Student: The target is a toxin from a Gammaproteobacteria bacterium: MPSYRLSPEAKKELLTIHAHTQYKWGIQQAQKYIDALEKKCEQLARSPHIGRERPEIKTGYRSITEGKHVIFYRVGDSGIEILRVLHGRMDIEHRMEQL

The starting nanobody is: DVQLVESGGGLVQAGGSLGLSCAASGTLFNIIGMGWYRQAPGKQREMVATSLLGKFPDYADSAKGRFTISRDNAKNTVYLQMNSLKPEDTAVYYCNYEEAIGIGYYENYWGQGTQVTVSS

This is the structural model for those sequences.
Amino acid sequence: MPSYRLSPEAKKELLTIHAHTQYKWGIQQAQKYIDALEKKCEQLARSPHIGRERPEIKTGYRSITEGKHVIFYRVGDSGIEILRVLHGRMDIEHRMEQL
Amino acid sequence: DVQLVESGGGLVQAGGSLGLSCAASGTLFNIIGMGWYRQAPGKQREMVATSLLGKFPDYADSAKGRFTISRDNAKNTVYLQMNSLKPEDTAVYYCNYEEAIGIGYYENYWGQGTQVTVSS
Repeated sequence: MPSYRLSPEAKKELLTIHAHTQYKWGIQQAQKYIDALEKKCEQLARSPHIGRERPEIKTGYRSITEGKHVIFYRVGDSGIEILRVLHGRMDIEHRMEQL
Repeated sequence: DVQLVESGGGLVQAGGSLGLSCAASGTLFNIIGMGWYRQAPGKQREMVATSLLGKFPDYADSAKGRFTISRDNAKNTVYLQMNSLKPEDTAVYYCNYEEAIGIGYYENYWGQGTQVTVSS
């Protein structure tokens, strides 16, 4: 069974995304957006190669966009690890160095 | 005041199944996490399964493929279906709810625990 695991950083980022979306657009939109992010993570676990390789950040890292956010992940032996979920307008290279 | 009530524990033979449930009494407004933890005698409490924002299930390696976390949002109830049980799954199982009570402030609620015993 293909699976994914969230890093501690990705968990915190998802909580922030949910809280911000809820504040600006209400709980129904927050739930819908979080569901879309989860469904993308499930898709990545089934098909890990659909994301773009990101060797400029680190060998083995990949990313894929969902909505306004970019999901960064890597493929491990027993599934994928979701590393970060960052807004697409952020300085991604600086943020990823803080892993 | 919030109380968590676990149920479904008991004695089962290896290879068997148990379903645990945990219901919250009282009012929780912003539940961000729900989960199951276990503690065997002389060991540290360990995560078994968690759910973030009602999504994103995460499982300990020992539980993957055998255990399933699920929930009923309308009743603030979280479930753990445990299949293919092994003697090493013997432990007291605790449910945990995490509530956001402010920006960067979280409250954790724990149940009293329910014993699961898996015999050879």

Tutor: Every structure and outcome here is a computed prediction, untested by experiment.

Student: Numbering sequentially along each chain, the first design has Leu53→Pro in the binder's CDR2, where leucine packs against target Leu15, His18 and Ile34. Does it improve binding?

Tutor: No, the prediction is a large regression, with no reliable pose. Proline probably covers less of that helical surface and constrains the loop's backbone.

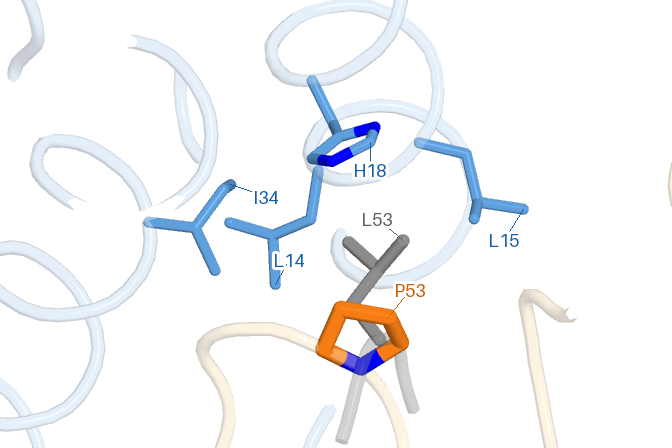
Leu53→Pro overlaid on the parent's pose near target Leu14, Leu15, His18 and Ile34, with the old side chain gray, the new one orange and target residues blue. Each close-up shows one of several predicted models, with close polar atoms joined by dashes; the text counts only contacts that most of the models share.

Student: Next come Leu52→Asn, Phe56→Trp and Pro57→Leu in CDR2. Leu52 meets target Lys11, Leu14 and Leu15, while Pro57 grazes Tyr4 and Glu38. Phe56 nestles among target Tyr4, Leu6, Leu14, Ile34, Leu37 and Glu38. Do these reduce the hold?

Tutor: Yes, the predicted hold drops sharply, and the binder cannot be placed confidently. Polarity at 52 or crowding at 56 could be responsible, but the three substitutions cannot be separated.

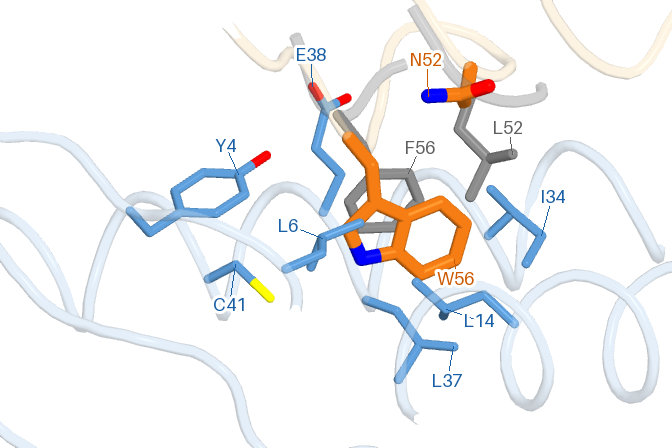
Phe56→Trp and Leu52→Asn overlaid on the parent's pose near target Tyr4, Leu6, Leu14, Ile34 and Leu37.

Student: How does Leu53→Gln, again facing target Leu15, His18 and Ile34, compare with the parent?

Tutor: It is predicted to bind far more weakly, without a dependable pose. Glutamine has similar length but a polar tip, so together with proline it suggests a need for hydrophobic bulk.

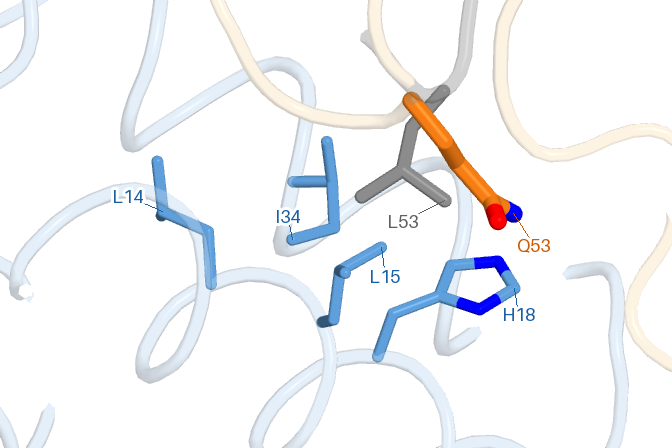
Leu53→Gln overlaid on the parent's pose near target Leu14, Leu15, His18 and Ile34.

Student: In CDR2, Tyr59 makes a backbone hydrogen bond to target Arg5. Is Tyr59→Glu an improvement?

Tutor: No, a predicted regression, with an uncertain pose. Glutamate could make the same backbone bond, so that contact doesn't explain it.

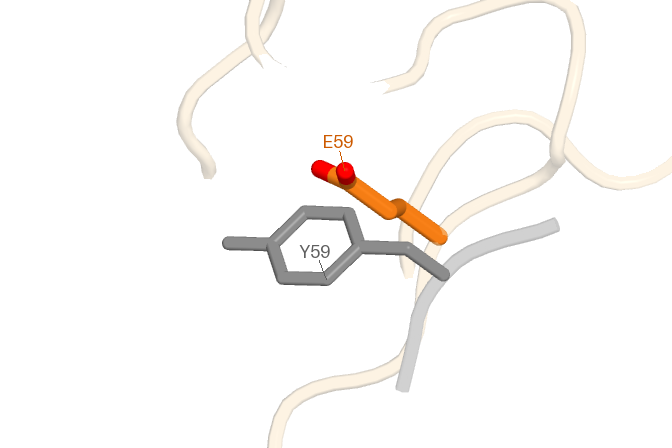
Tyr59→Glu, with no target residue close enough to be drawn.

Student: Leu52→Arg, Phe56→Ala and Tyr59→Phe alter the contact with target Lys11, Leu14 and Leu15, the pocket around Leu6, and the residue bonding to Arg5. Does the hold suffer?

Tutor: Yes, severely in the prediction, and no convincing pose emerges. Alanine would leave the pocket empty and arginine would put positive charge beside target Lys11, though neither is tested alone.

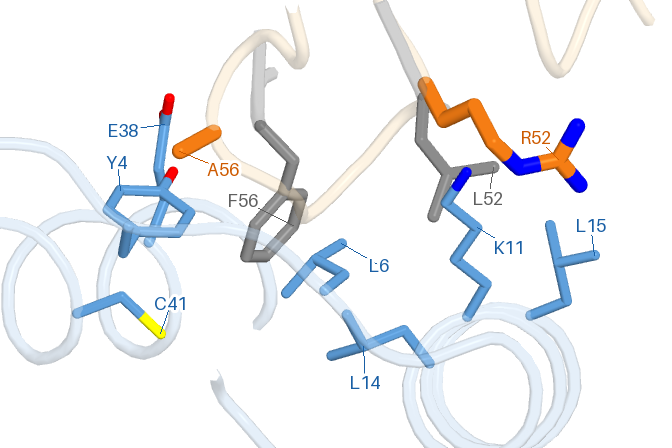
Phe56→Ala and Leu52→Arg overlaid on the parent's pose near target Tyr4, Leu6, Lys11, Leu14 and Leu15.

Student: Ala100 in CDR3 has no steady target contact. How does Ala100→Arg compare?

Tutor: It is predicted to bind more tightly and becomes the parent. Arginine hydrogen-bonds to target His18 and the backbone of Leu15, and packs on Ala19. Its length and hydrogen-bond donors apparently engage a helix that alanine cannot reach. Binder Leu53 also gains target Leu14, while Phe56 loses a backbone bond to Glu38.

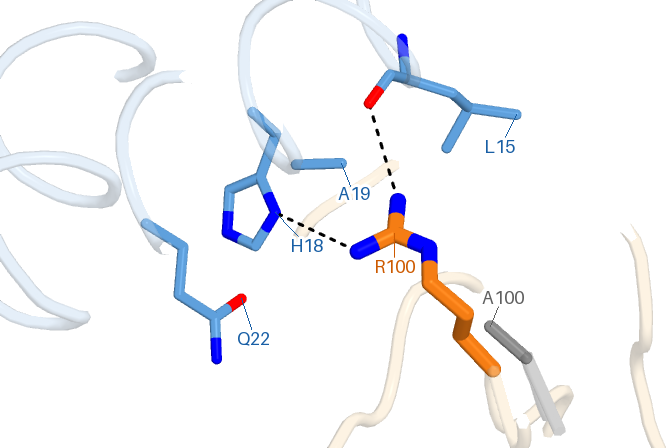
Ala100→Arg with target Leu15, His18, Ala19 and Gln22.

Student: Does Pro57→Thr help, where proline skims target Tyr4 and Glu38?

Tutor: Predicted binding is neither better nor worse, so the parent stays. Threonine only brushes Tyr4. Binder Leu52 loses target Leu14 and Lys55 its salt bridge to Asp35, at little apparent cost.

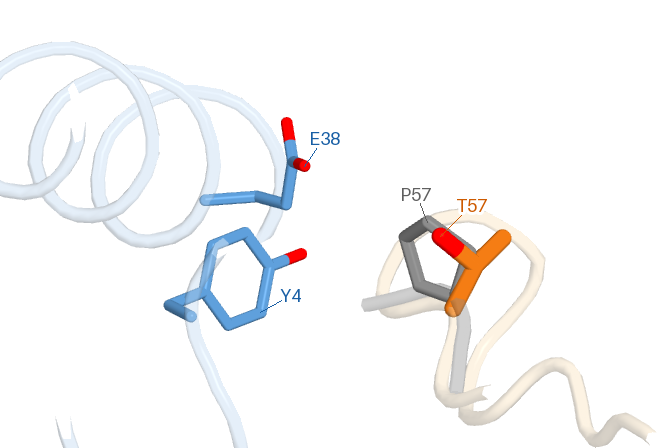
Pro57→Thr with target Tyr4 and Glu38.

Student: Ile32 in CDR1 rests on target Leu15. Does Ile32→Arg loosen the hold?

Tutor: Yes, the modelled hold is reduced. Arginine still touches Leu15 and binder Phe56 regains its backbone bond, but Leu53 loses target Leu14 and Arg100 loses Ala19. A long, charged side chain may unsettle neighboring packing.

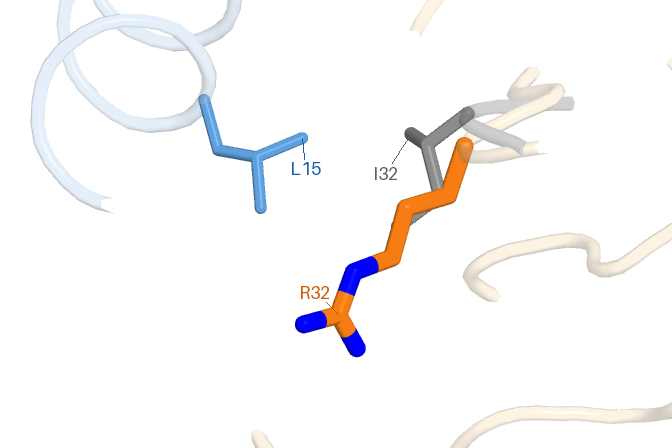
Ile32→Arg with target Leu15.

Student: What about Phe56→Asn, in the pocket lined by target Tyr4, Leu6, Leu14, Ile34 and Leu37?

Tutor: Predicted binding is far weaker than the parent's, with no trustworthy pose. A small polar amide is probably a poor replacement for a ring among so many hydrophobic side chains.

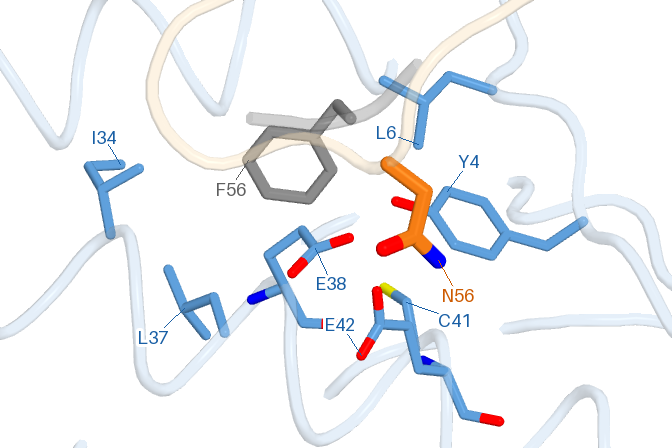
Phe56→Asn overlaid on the parent's pose near target Tyr4, Leu6, Ile34, Leu37 and Glu38.

Student: Ile32 touches target Leu15, and Ile103 in CDR3 has no lasting contact. Are Ile32→Val and Ile103→Tyr an improvement?

Tutor: Yes, a predicted improvement, and both carry forward. Valine keeps Leu15, while tyrosine packs on target Ala19, whose small side chain leaves room for a ring. That contact is a plausible reason, but neither substitution is isolated.

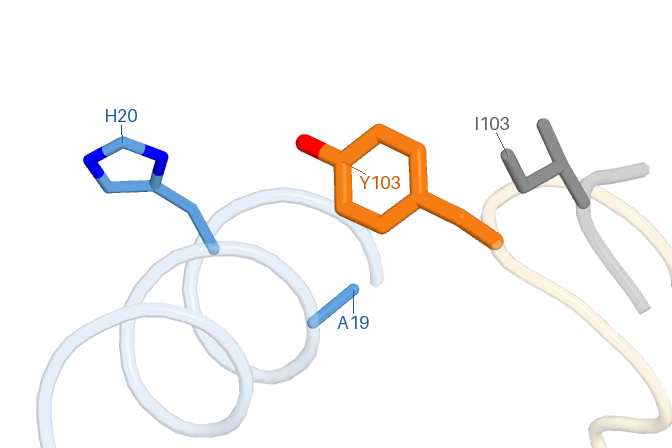
Ile103→Tyr with target Ala19 and His20.

Student: Next are Gly33→Ala in CDR1, Phe56→Leu and Glu99→Asp in CDR3. Only Phe56, in its pocket, steadily touches the target. Is the hold reduced?

Tutor: Yes, greatly in the prediction, leaving the pose unresolved. Leucine may underfill the pocket, although the other substitutions could disturb the loops.

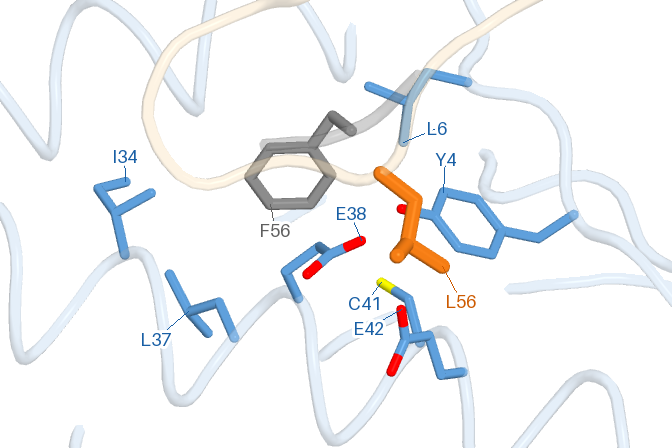
Phe56→Leu overlaid on the parent's pose near target Tyr4, Leu6, Ile34, Leu37 and Glu38.

Student: Lys55 in CDR2 lies against target Asp35 and Glu38, Pro57 grazes Tyr4 and Glu38, and Gly104 in CDR3 has no steady partner. How does Lys55→Ser with Pro57→Thr and Gly104→Leu compare?

Tutor: It is expected to bind more tightly and becomes the parent. Ser55 hydrogen-bonds to target Asp35 and packs on Glu38, Thr57 makes a backbone bond to Tyr4, and Leu104 covers Thr16. Binder Phe56 also reaches target Cys41, and Tyr106 reaches Leu15. Pro57→Thr alone was neutral earlier, so the gain probably involves the other substitutions or the combination.

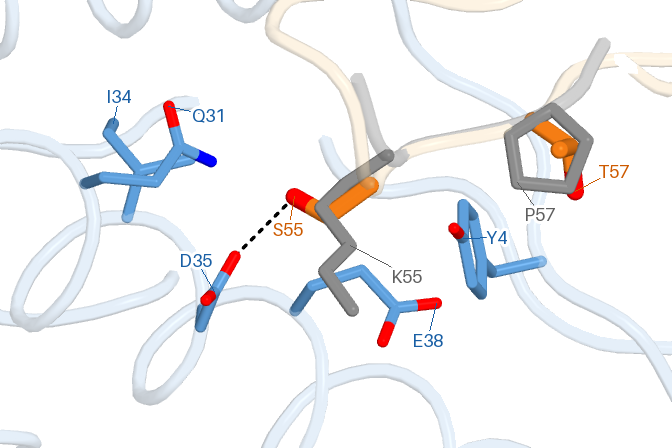
Lys55→Ser and Pro57→Thr with target Tyr4, Gln31, Ile34, Asp35 and Glu38.

Student: With Phe56's pocket now including target Cys41, is Phe56→Ile an improvement?

Tutor: No, a large predicted regression. Isoleucine keeps only target Leu6 and Glu38. Binder Leu52 loses Lys11 and Leu14, and Thr57 its bond to Tyr4, though Asn30 gains one to target Gln22. Hydrophobicity alone seems insufficient without the ring's size and shape.

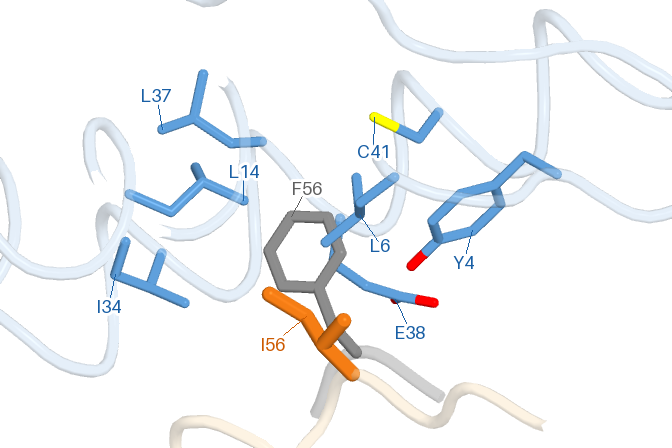
Phe56→Ile with target Tyr4, Leu6, Leu14, Ile34, Leu37, Glu38 and Cys41.

Student: Asn30 in CDR1 only just reaches target Gln22. Does Asn30→Gln weaken the hold?

Tutor: No, the predicted hold becomes firmer, and glutamine is kept. It hydrogen-bonds to Gln22, probably because one extra carbon brings its amide within range. Binder Asp58 also gains packing on target Arg5.

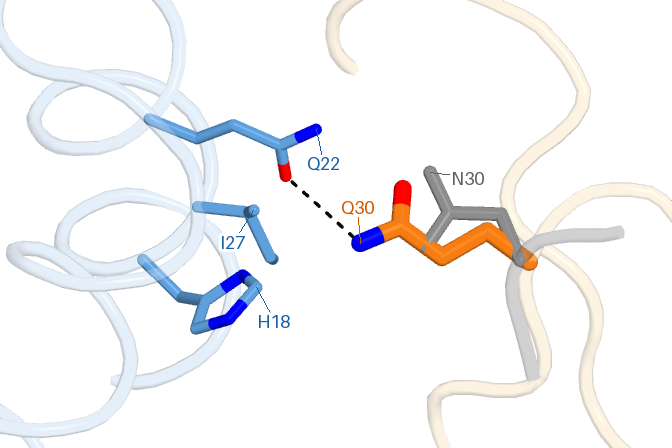
Asn30→Gln with target His18, Gln22 and Ile27.

Student: How do Val32→Leu, against target Leu15, and Phe56→Ser, in the hydrophobic pocket, compare with the parent?

Tutor: The pair is predicted to bind far more weakly, with no credible pose. Losing the ring is the likely cause, given the single substitutions at 56, so this says little about Leu32.

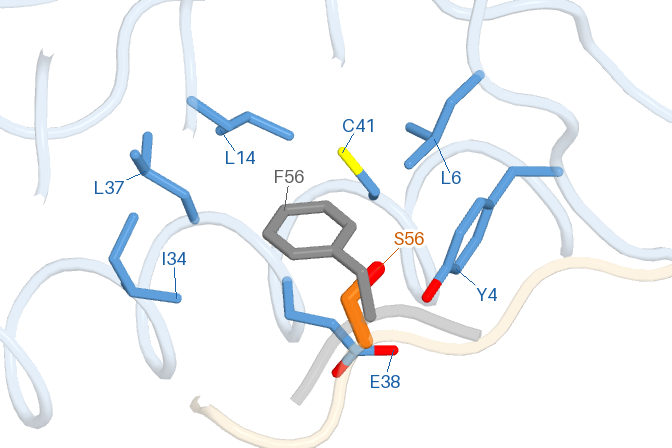
Phe56→Ser overlaid on the parent's pose near target Tyr4, Leu6, Leu14, Ile34 and Leu37.

Student: Thr57 bonds to target Tyr4, while CDR3's Tyr103 covers Ala19 and Tyr106 touches Leu15. Are Thr57→Asp, Tyr103→Lys and Tyr106→Trp an improvement?

Tutor: No, a predicted regression. Trp106 packs on target Leu15 and Thr16, but Asp57 merely brushes Tyr4, and Lys103 skims Ala19 and Tyr23. Binder Arg100 loses its bonds to Leu15 and His18, and Lys64 its packing on Arg5. Those losses probably outweigh the added contact, with no single substitution to blame.

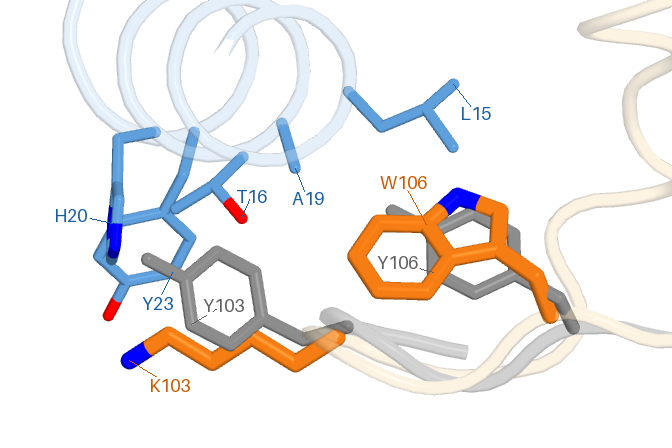
Tyr106→Trp and Tyr103→Lys with target Leu15, Thr16, Ala19, His20 and Tyr23.

Student: Does Val32→Met, where valine sits on target Leu15, reduce the hold?

Tutor: Yes, the computed hold is reduced. Methionine adds target His18, but binder Leu52 loses Leu14, Asp58 loses packing on Arg5, and Lys64 approaches Arg5's like charge. As with arginine, a longer side chain here may displace other contacts.

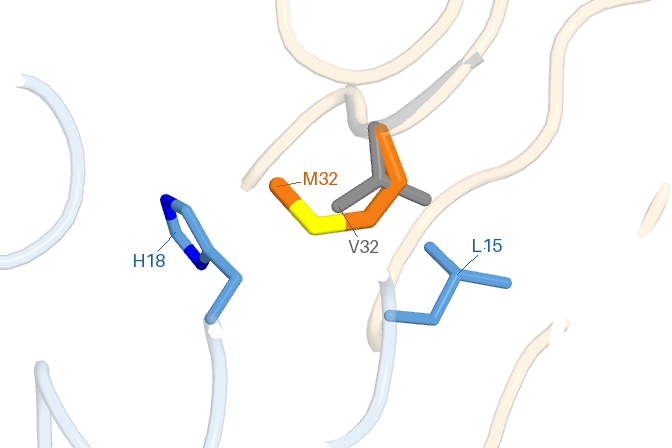
Val32→Met with target Leu15 and His18.

Student: Which design is best overall, and what does this target want?

Tutor: The best carries Asn30→Gln, Ile32→Val, Lys55→Ser, Pro57→Thr, Ala100→Arg, Ile103→Tyr and Gly104→Leu. It has a confidently modelled interface and is predicted to bind far better than the start: DVQLVESGGGLVQAGGSLGLSCAASGTLFQIVGMGWYRQAPGKQREMVATSLLGSFTDYADSAKGRFTISRDNAKNTVYLQMNSLKPEDTAVYYCNYEERIGYLYYENYWGQGTQVTVSS

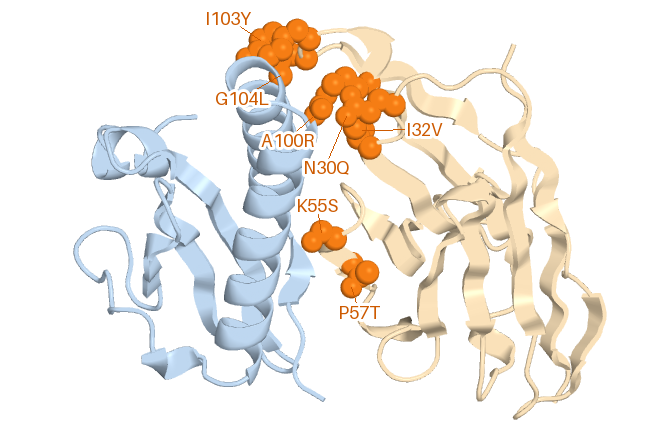
The final complex, target pale blue and binder pale orange, with side chains that differ from the start as orange spheres.

Tutor: The predictions favor a hydrophobic CDR2 core: Phe56 in the pocket around target Leu6, Leu14, Ile34 and Leu37, Leu53 against the helices, and Leu52 beside it, though 52 is never changed alone. Backbone bonds from binder Thr57 and Tyr59 engage the target's Tyr4–Arg5 strand, while binder Asp58 and Asp61 form salt bridges with Arg5, and Glu98 with Lys11.

Along the target helix from Leu15 to Gln22, they favor hydrogen-bonding side chains with enough reach, Arg100 and Gln30, and compact valine or isoleucine at 32. Tyr103 and Leu104 add packing there and Ser55 bonds to target Asp35, though each is supported only in combination. They disfavor replacing Phe56, proline or glutamine at 53, glutamate at 59, and long side chains at 32.